Target, a DNAase from Vibrio: MIEVVTQSKRALGELKPAFRACPQAYTELCKAVNEGRVSLYRLKSADCSLVIAGERDGDNYFLWGVAGRGLRSGITQLCKVVKAAGMSSMTADTAFSGVARLVRSIGVTAKQDGDFIRLDLGVW

Starting design, a 68-residue minibinder: SALDRAKFVNAQVRFLEQKRERFAAESRRSGRVDQERLESLVRQARDAYEARGLEEKLRELDEWARSV

Predicted starting complex, target first:
């Protein structure tokens, strides 16, 4: 189940830990949400409970941040939703070194340059 | 850590560069420049570059905005 929670201050607050290493980026997120550039989503299933901040730019979906539990099952659902919405790529900045391996295990081509990752959803 | 900060700096800058390039390509293709979107992109990029001390990117931004 996916729910739009852009107006939820609680959801925005739940994302703050994802920006601990760079509080500046959280300040930028708050401004972007307030200006309507970034939407917030809550993704829930038996195996995950996530808050997601992302921004569409053309055929790409940039993940500002993800917080919560169950990323393994949640990332598959997120990729499906983003592809179904007509986007051919998803990008993120992540300190989690296993993300590329995880998304490849579900058949998504991924390229990583340092902590920047690009997922190819077009042929998936 | 310092590595984590460098990562965040790079990711936001990369995304802003992507948005600027896409906007420029769309503007060339259509023959029109949406001034409101241009001003918003410039403001976003300026804020991000200033916060990160990226002085050369700030100088390049002004020239880019004139050339779109």
């Amino acid at each position: 189940m996916i729910e739009v929670v852009t107006q939820s201050k609680r959801a925005l607050g739940e994302l703050k830990p994802a920006f601990r290493a760079c509080p500046q980026a959280y300040t930028e997120l708050c401004k972007a949400v307030n200006e309507g550039r970034v939407s917030l989503y809550r993704l829930k299933s038996a195996d995950c409970s996530l808050v997601i901040a992302g921004e569409r730019d053309g055929d790409n979906y940039f993940l500002w941040g993800v917080a919560g539990r169950g990323l393994r099952s949640g990332i598959t659902q997120l990729c499906k939703v983003v592809k179904a919405a007509g986007m051919s790529s998803m990008t993120a900045d992540t300190a989690f070194s296993g993300v590329a391996r995880l998304v490849r295990s579900i058949g998504v081509t991924a390229k990583q340059d340092g902590d920047f990752i690009r997922l190819d959803l077009g042929v998936w | 850590s310092a590595l984590d900060r460098a990562k965040f700096v790079n990711a936001q800058v990369r995304f802003l560069e992507q948005k600027r390039e896409r906007f420029a390509a769309e503007s060339r293709r259509s023959g029109r420049v949406d001034q409101e979107r241009l001003e918003s992109l410039v403001r976003q990029a300026r804020d991000a570059y200033e916060a990160r001390g990226l002085e050369e990117k700030l100088r390049e931004l002004d020239e880019w905005a004139r050339s779109v």

All structures and effects on binding were computed predictions rather than measurements.

## Mutant 1: V9R

Per the model, V9R probably enhanced recognition of the target. The valine, in binder helix 1, had no stable target contact, whereas arginine grazed target A21 and D93. A flexible cation may have suited the vicinity of acidic D93, though such faint contacts explained little. This mutant became the reference for the comparisons that followed.

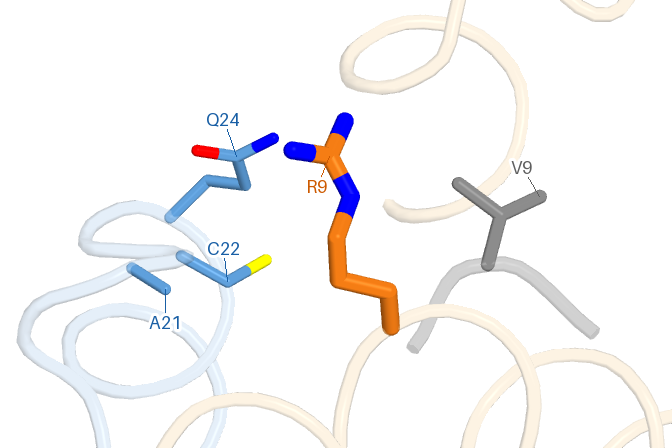
V9R with target A21, C22 and Q24, showing the old side chain in gray, the new one in orange and target residues in blue. Throughout, dashed lines are the polar contacts of just the one model drawn; the text follows the consensus of the predictions, so the two can differ.

## Mutant 2: Q44W

With Q44W, the binder was predicted to bind far worse. The glutamine, in helix 2, had hydrogen-bonded to target R37 and lain against it; with tryptophan, the binder could not be placed reliably. The bulky ring probably could not replace the amide as a partner for arginine.

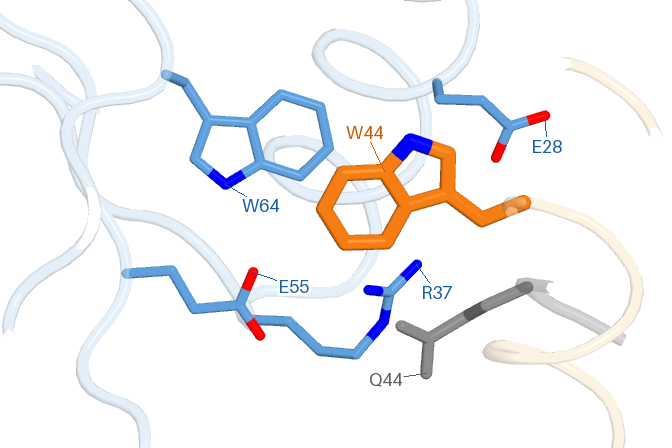
Q44W with target E28, R37, E55 and W64.

## Mutant 3: D47F

D47F was a predicted setback. In helix 2, a salt bridge to target K31 gave way to packing against target E28, and the binder's own R37 lost its salt bridge to target D57. An aromatic contact apparently did not compensate for the missing charge pairs.

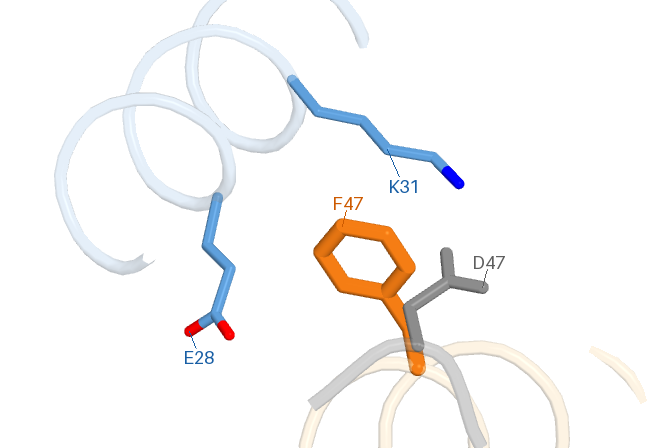
D47F beside target E28 and K31.

## Mutant 4: Q18M

Against the reference, Q18M was computed to be much worse. The helix 1 glutamine only brushed target D57 in the reference, yet methionine left the binding mode uncertain. That light contact did not explain so large a loss, although the position may have needed a polar tip.

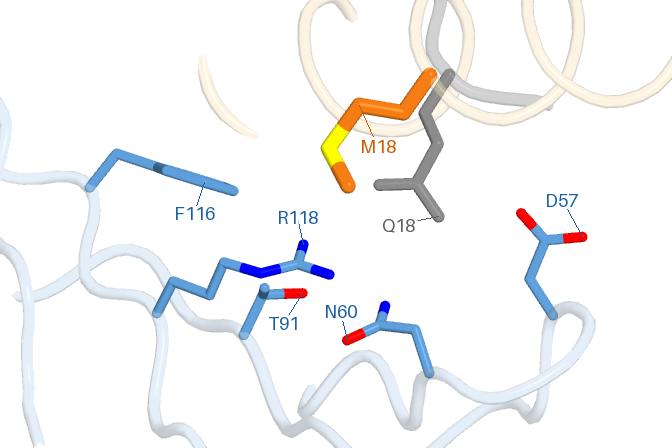
Q18M with target D57, N60, T91, F116 and R118.

## Mutant 5: K7Y

The predicted consequence of K7Y was greatly weakened binding. The helix 1 lysine had made marginal contact with target V66, and the mutant gave no dependable complex. Lost charge or added bulk could have been responsible; the contacts did not settle the cause.

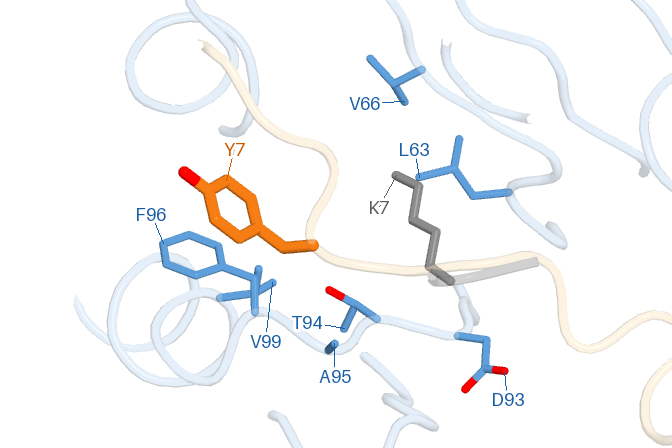
K7Y overlaid on the reference pose, with target L63, V66, D93, T94, A95, F96 and V99.

## Mutant 6: Q18L

Q18L made the binder engage the target far less well in the model. Glutamine had just reached target D57, while leucine yielded no trustworthy arrangement. Together with methionine, this suggested that hydrophobic side chains were poorly suited to this polar patch.

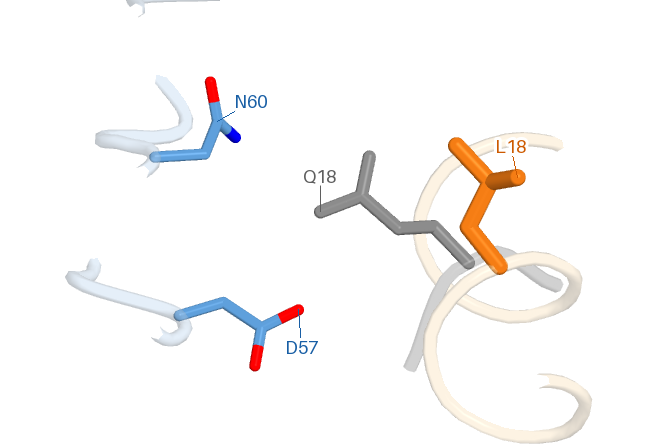
Q18L beside target D57 and N60.

## Mutant 7: Q18R

According to the model, Q18R severely impaired recognition. Arginine might have turned glutamine's slight contact with target D57 into a salt bridge, but no well-defined complex emerged. Polarity alone seemed insufficient, with arginine's length or positive charge a possible liability.

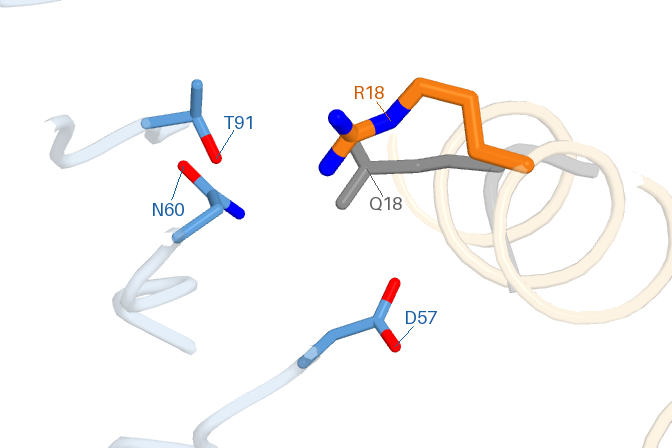
Q18R with target D57, N60 and T91.

## Mutant 8: F15L

As for F15L, the binder ended up with much poorer predicted binding. The helix 1 phenylalanine had rested against target E55, D57 and F62, whereas leucine left the binder's placement in doubt. The site probably required a broad aromatic face, which a smaller aliphatic group could not supply.

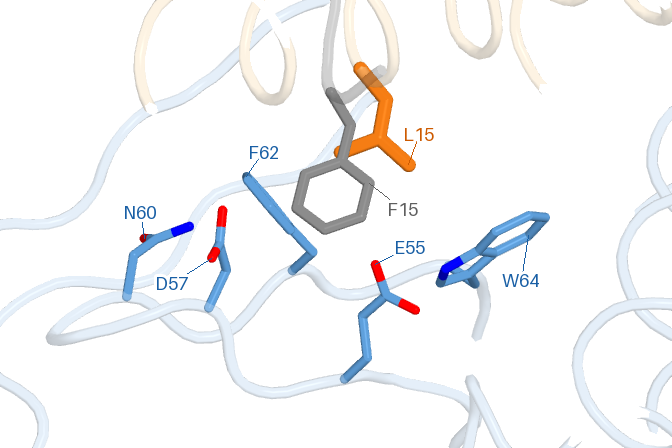
F15L among target E55, D57, N60, F62 and W64.

## Mutant 9: N10S

N10S was a predicted improvement. Asparagine and serine both skimmed target D93 from helix 1, so the local contact did not account for the gain. The binder shifted on the target, however, and the smaller side chain may have allowed a better fit. V9R+N10S became the reference.

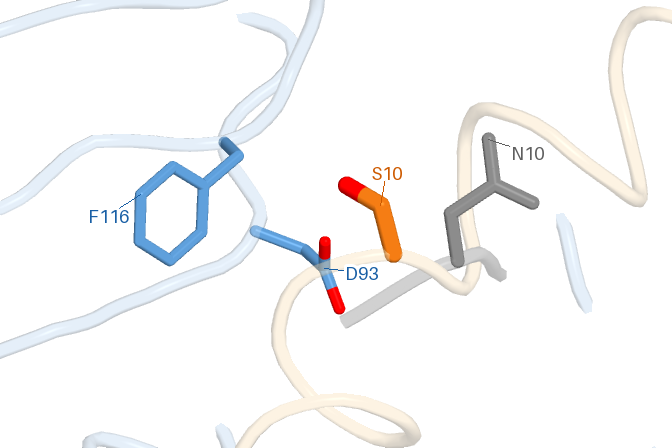
N10S beside target D93 and F116.

## Mutant 10: R22D

Relative to the new reference, R22D fared far worse in the prediction. The helix 1 arginine had lain against target D57 and G58 and formed a salt bridge with D57. Aspartate gave no credible complex, plausibly because it was shorter and replaced attraction with repulsion.

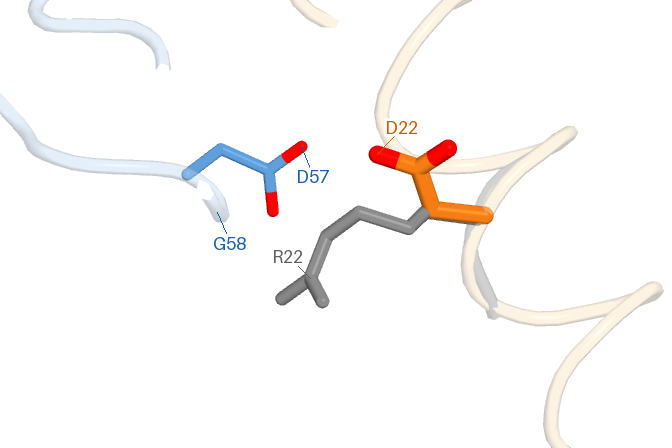
R22D overlaid on the reference pose, with target D57 and G58.

## Mutant 11: R43Y

R43Y resulted in weaker modelled binding. The helix 2 arginine had no persistent target contact, whereas tyrosine hydrogen-bonded to target K31 and packed against it. These added contacts left the decline unexplained, and showed that touching more of the target did not guarantee a better design.

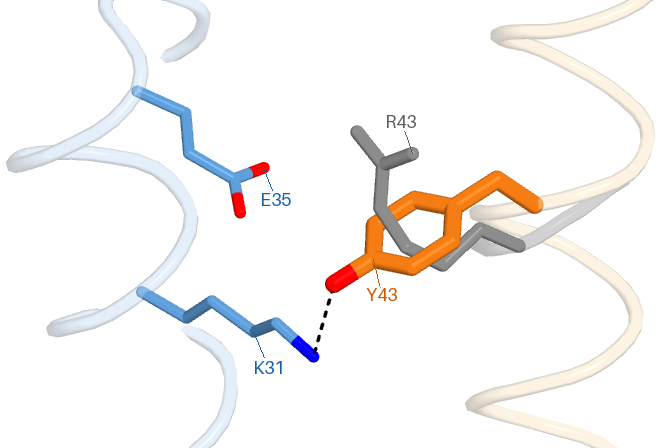
R43Y beside target K31 and E35.

## Mutant 12: K19N

K19N made predicted binding much worse. The helix 1 lysine had formed a salt bridge with target E55 and leaned on target D57, despite lying near the similarly charged target R37. With asparagine, no reliable placement was found, suggesting that reaching the acidic residues mattered more than relieving that repulsion.

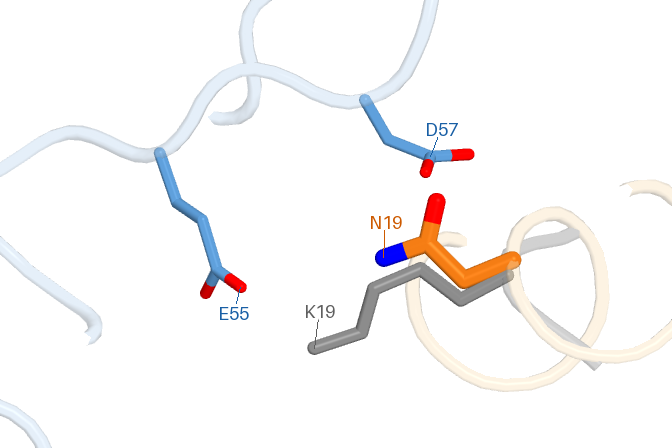
K19N overlaid on the reference pose, with target E55 and D57.

## Mutant 13: F15K

Per the model, F15K sharply impaired recognition of the target. Phenylalanine's packing against target E55, D57 and F62 gave way to an ill-defined complex, even though lysine offered a charge complementary to the acids. As with leucine, loss of the ring was the likely cause.

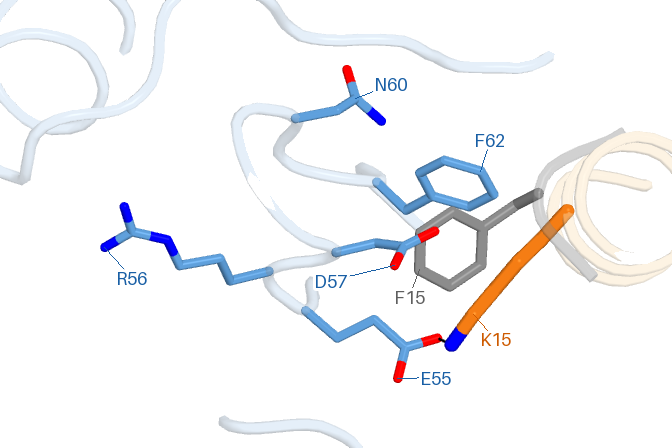
F15K among target E55, R56, D57, N60 and F62.

## Mutant 14: R9Y

With R9Y, the binder was expected to bind far less well. Arginine's glancing contact with target D93 was exchanged for similarly faint ones with target C22 and Q24. A rigid aromatic ring may have fitted poorly here, but these contacts did not explain the size of the loss.

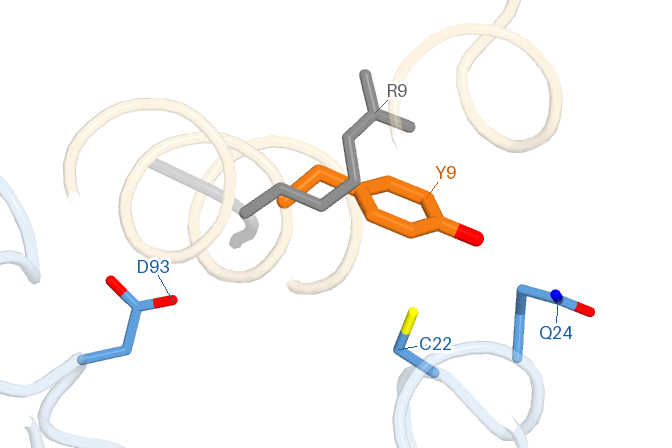
R9Y with target C22, Q24 and D93.

## Mutant 15: R22E

R22E was a large predicted setback. It removed the arginine that paired with target D57 and lay against target G58, and the binding mode became unreliable. Glutamate's extra length over aspartate brought no rescue, pointing to charge reversal as the probable problem in both mutants.

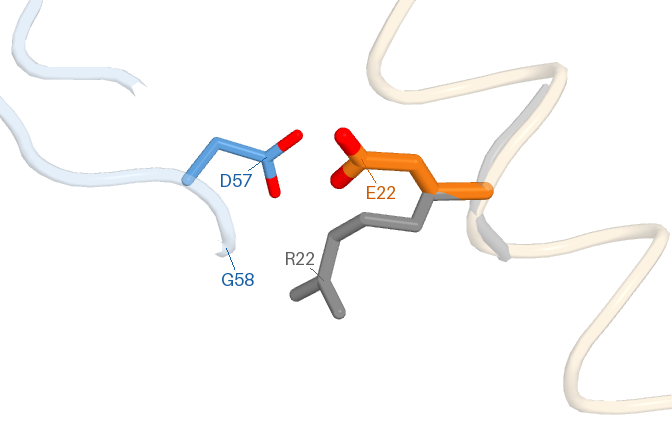
R22E overlaid on the reference pose, with target D57 and G58.

## Mutant 16: Q18E

Compared with the reference, Q18E was predicted to bind better. Glutamine in this reference hydrogen-bonded to target D57 and N60. Glutamate instead formed a salt bridge with target R118 and packed against target F116, while approaching the like charge of target D113. The binder also shifted, bringing its R9 against target C22 and its R14 near the positive target R118.

The new salt bridge plausibly outweighed these repulsions. Glutamine and glutamate both carry a hydrogen-bond-accepting side-chain oxygen, absent from methionine, leucine and arginine, which may explain the pattern at this position. The substitution was retained.

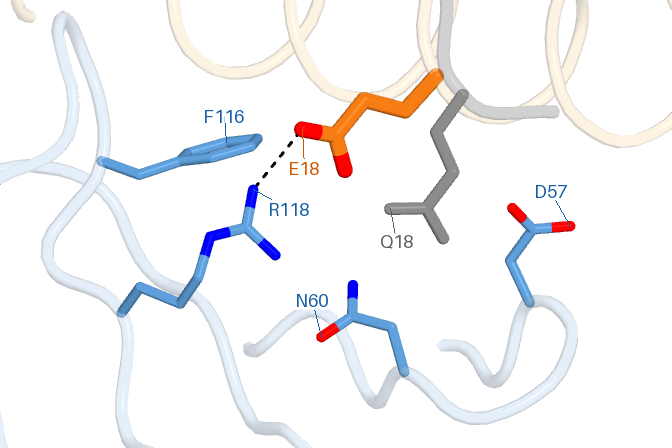
Q18E with target D57, N60, F116 and R118.

## Final design and target preferences

The best design, V9R+N10S+Q18E, had a confidently modelled interface and was predicted to bind far better than the starting design.

Final sequence: SALDRAKFRSAQVRFLEEKRERFAAESRRSGRVDQERLESLVRQARDAYEARGLEEKLRELDEWARSV

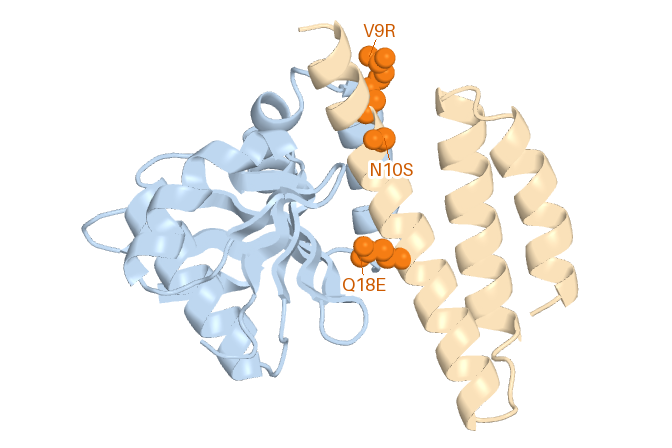
The final complex, with the target in pale blue, the binder in pale orange and the side chains changed by V9R+N10S+Q18E as orange spheres.

The predictions favored an aromatic center surrounded by matched charges, with binder helix 1 lying against the target's strands. Binder F15 packed against target E55, D57, F62 and F116, supported by A11 against target D93 and F116 and by Q12 against target F62 and W64. Long cations at binder positions 14, 19 and 22 paired with target D113, E55 and D57, respectively, while position 18 did best as a glutamate facing target R118. Arginine was preferred at position 9 and serine at position 10, the latter hydrogen-bonding to target D115 in the final complex.

On helix 2, the predictions favored polar partners: Q44 for target R37 and D47 for target K31. Binder A51 also rested on target Q24, and R52 paired with target E28, although these positions, like 11, 12 and 14, were never varied.

The predictions disfavored removing the ring at binder position 15, neutralizing 19, making 22 acidic, and placing hydrophobic or positive side chains at 18. They also disfavored every aromatic residue introduced, at positions 7, 9, 43, 44 and 47.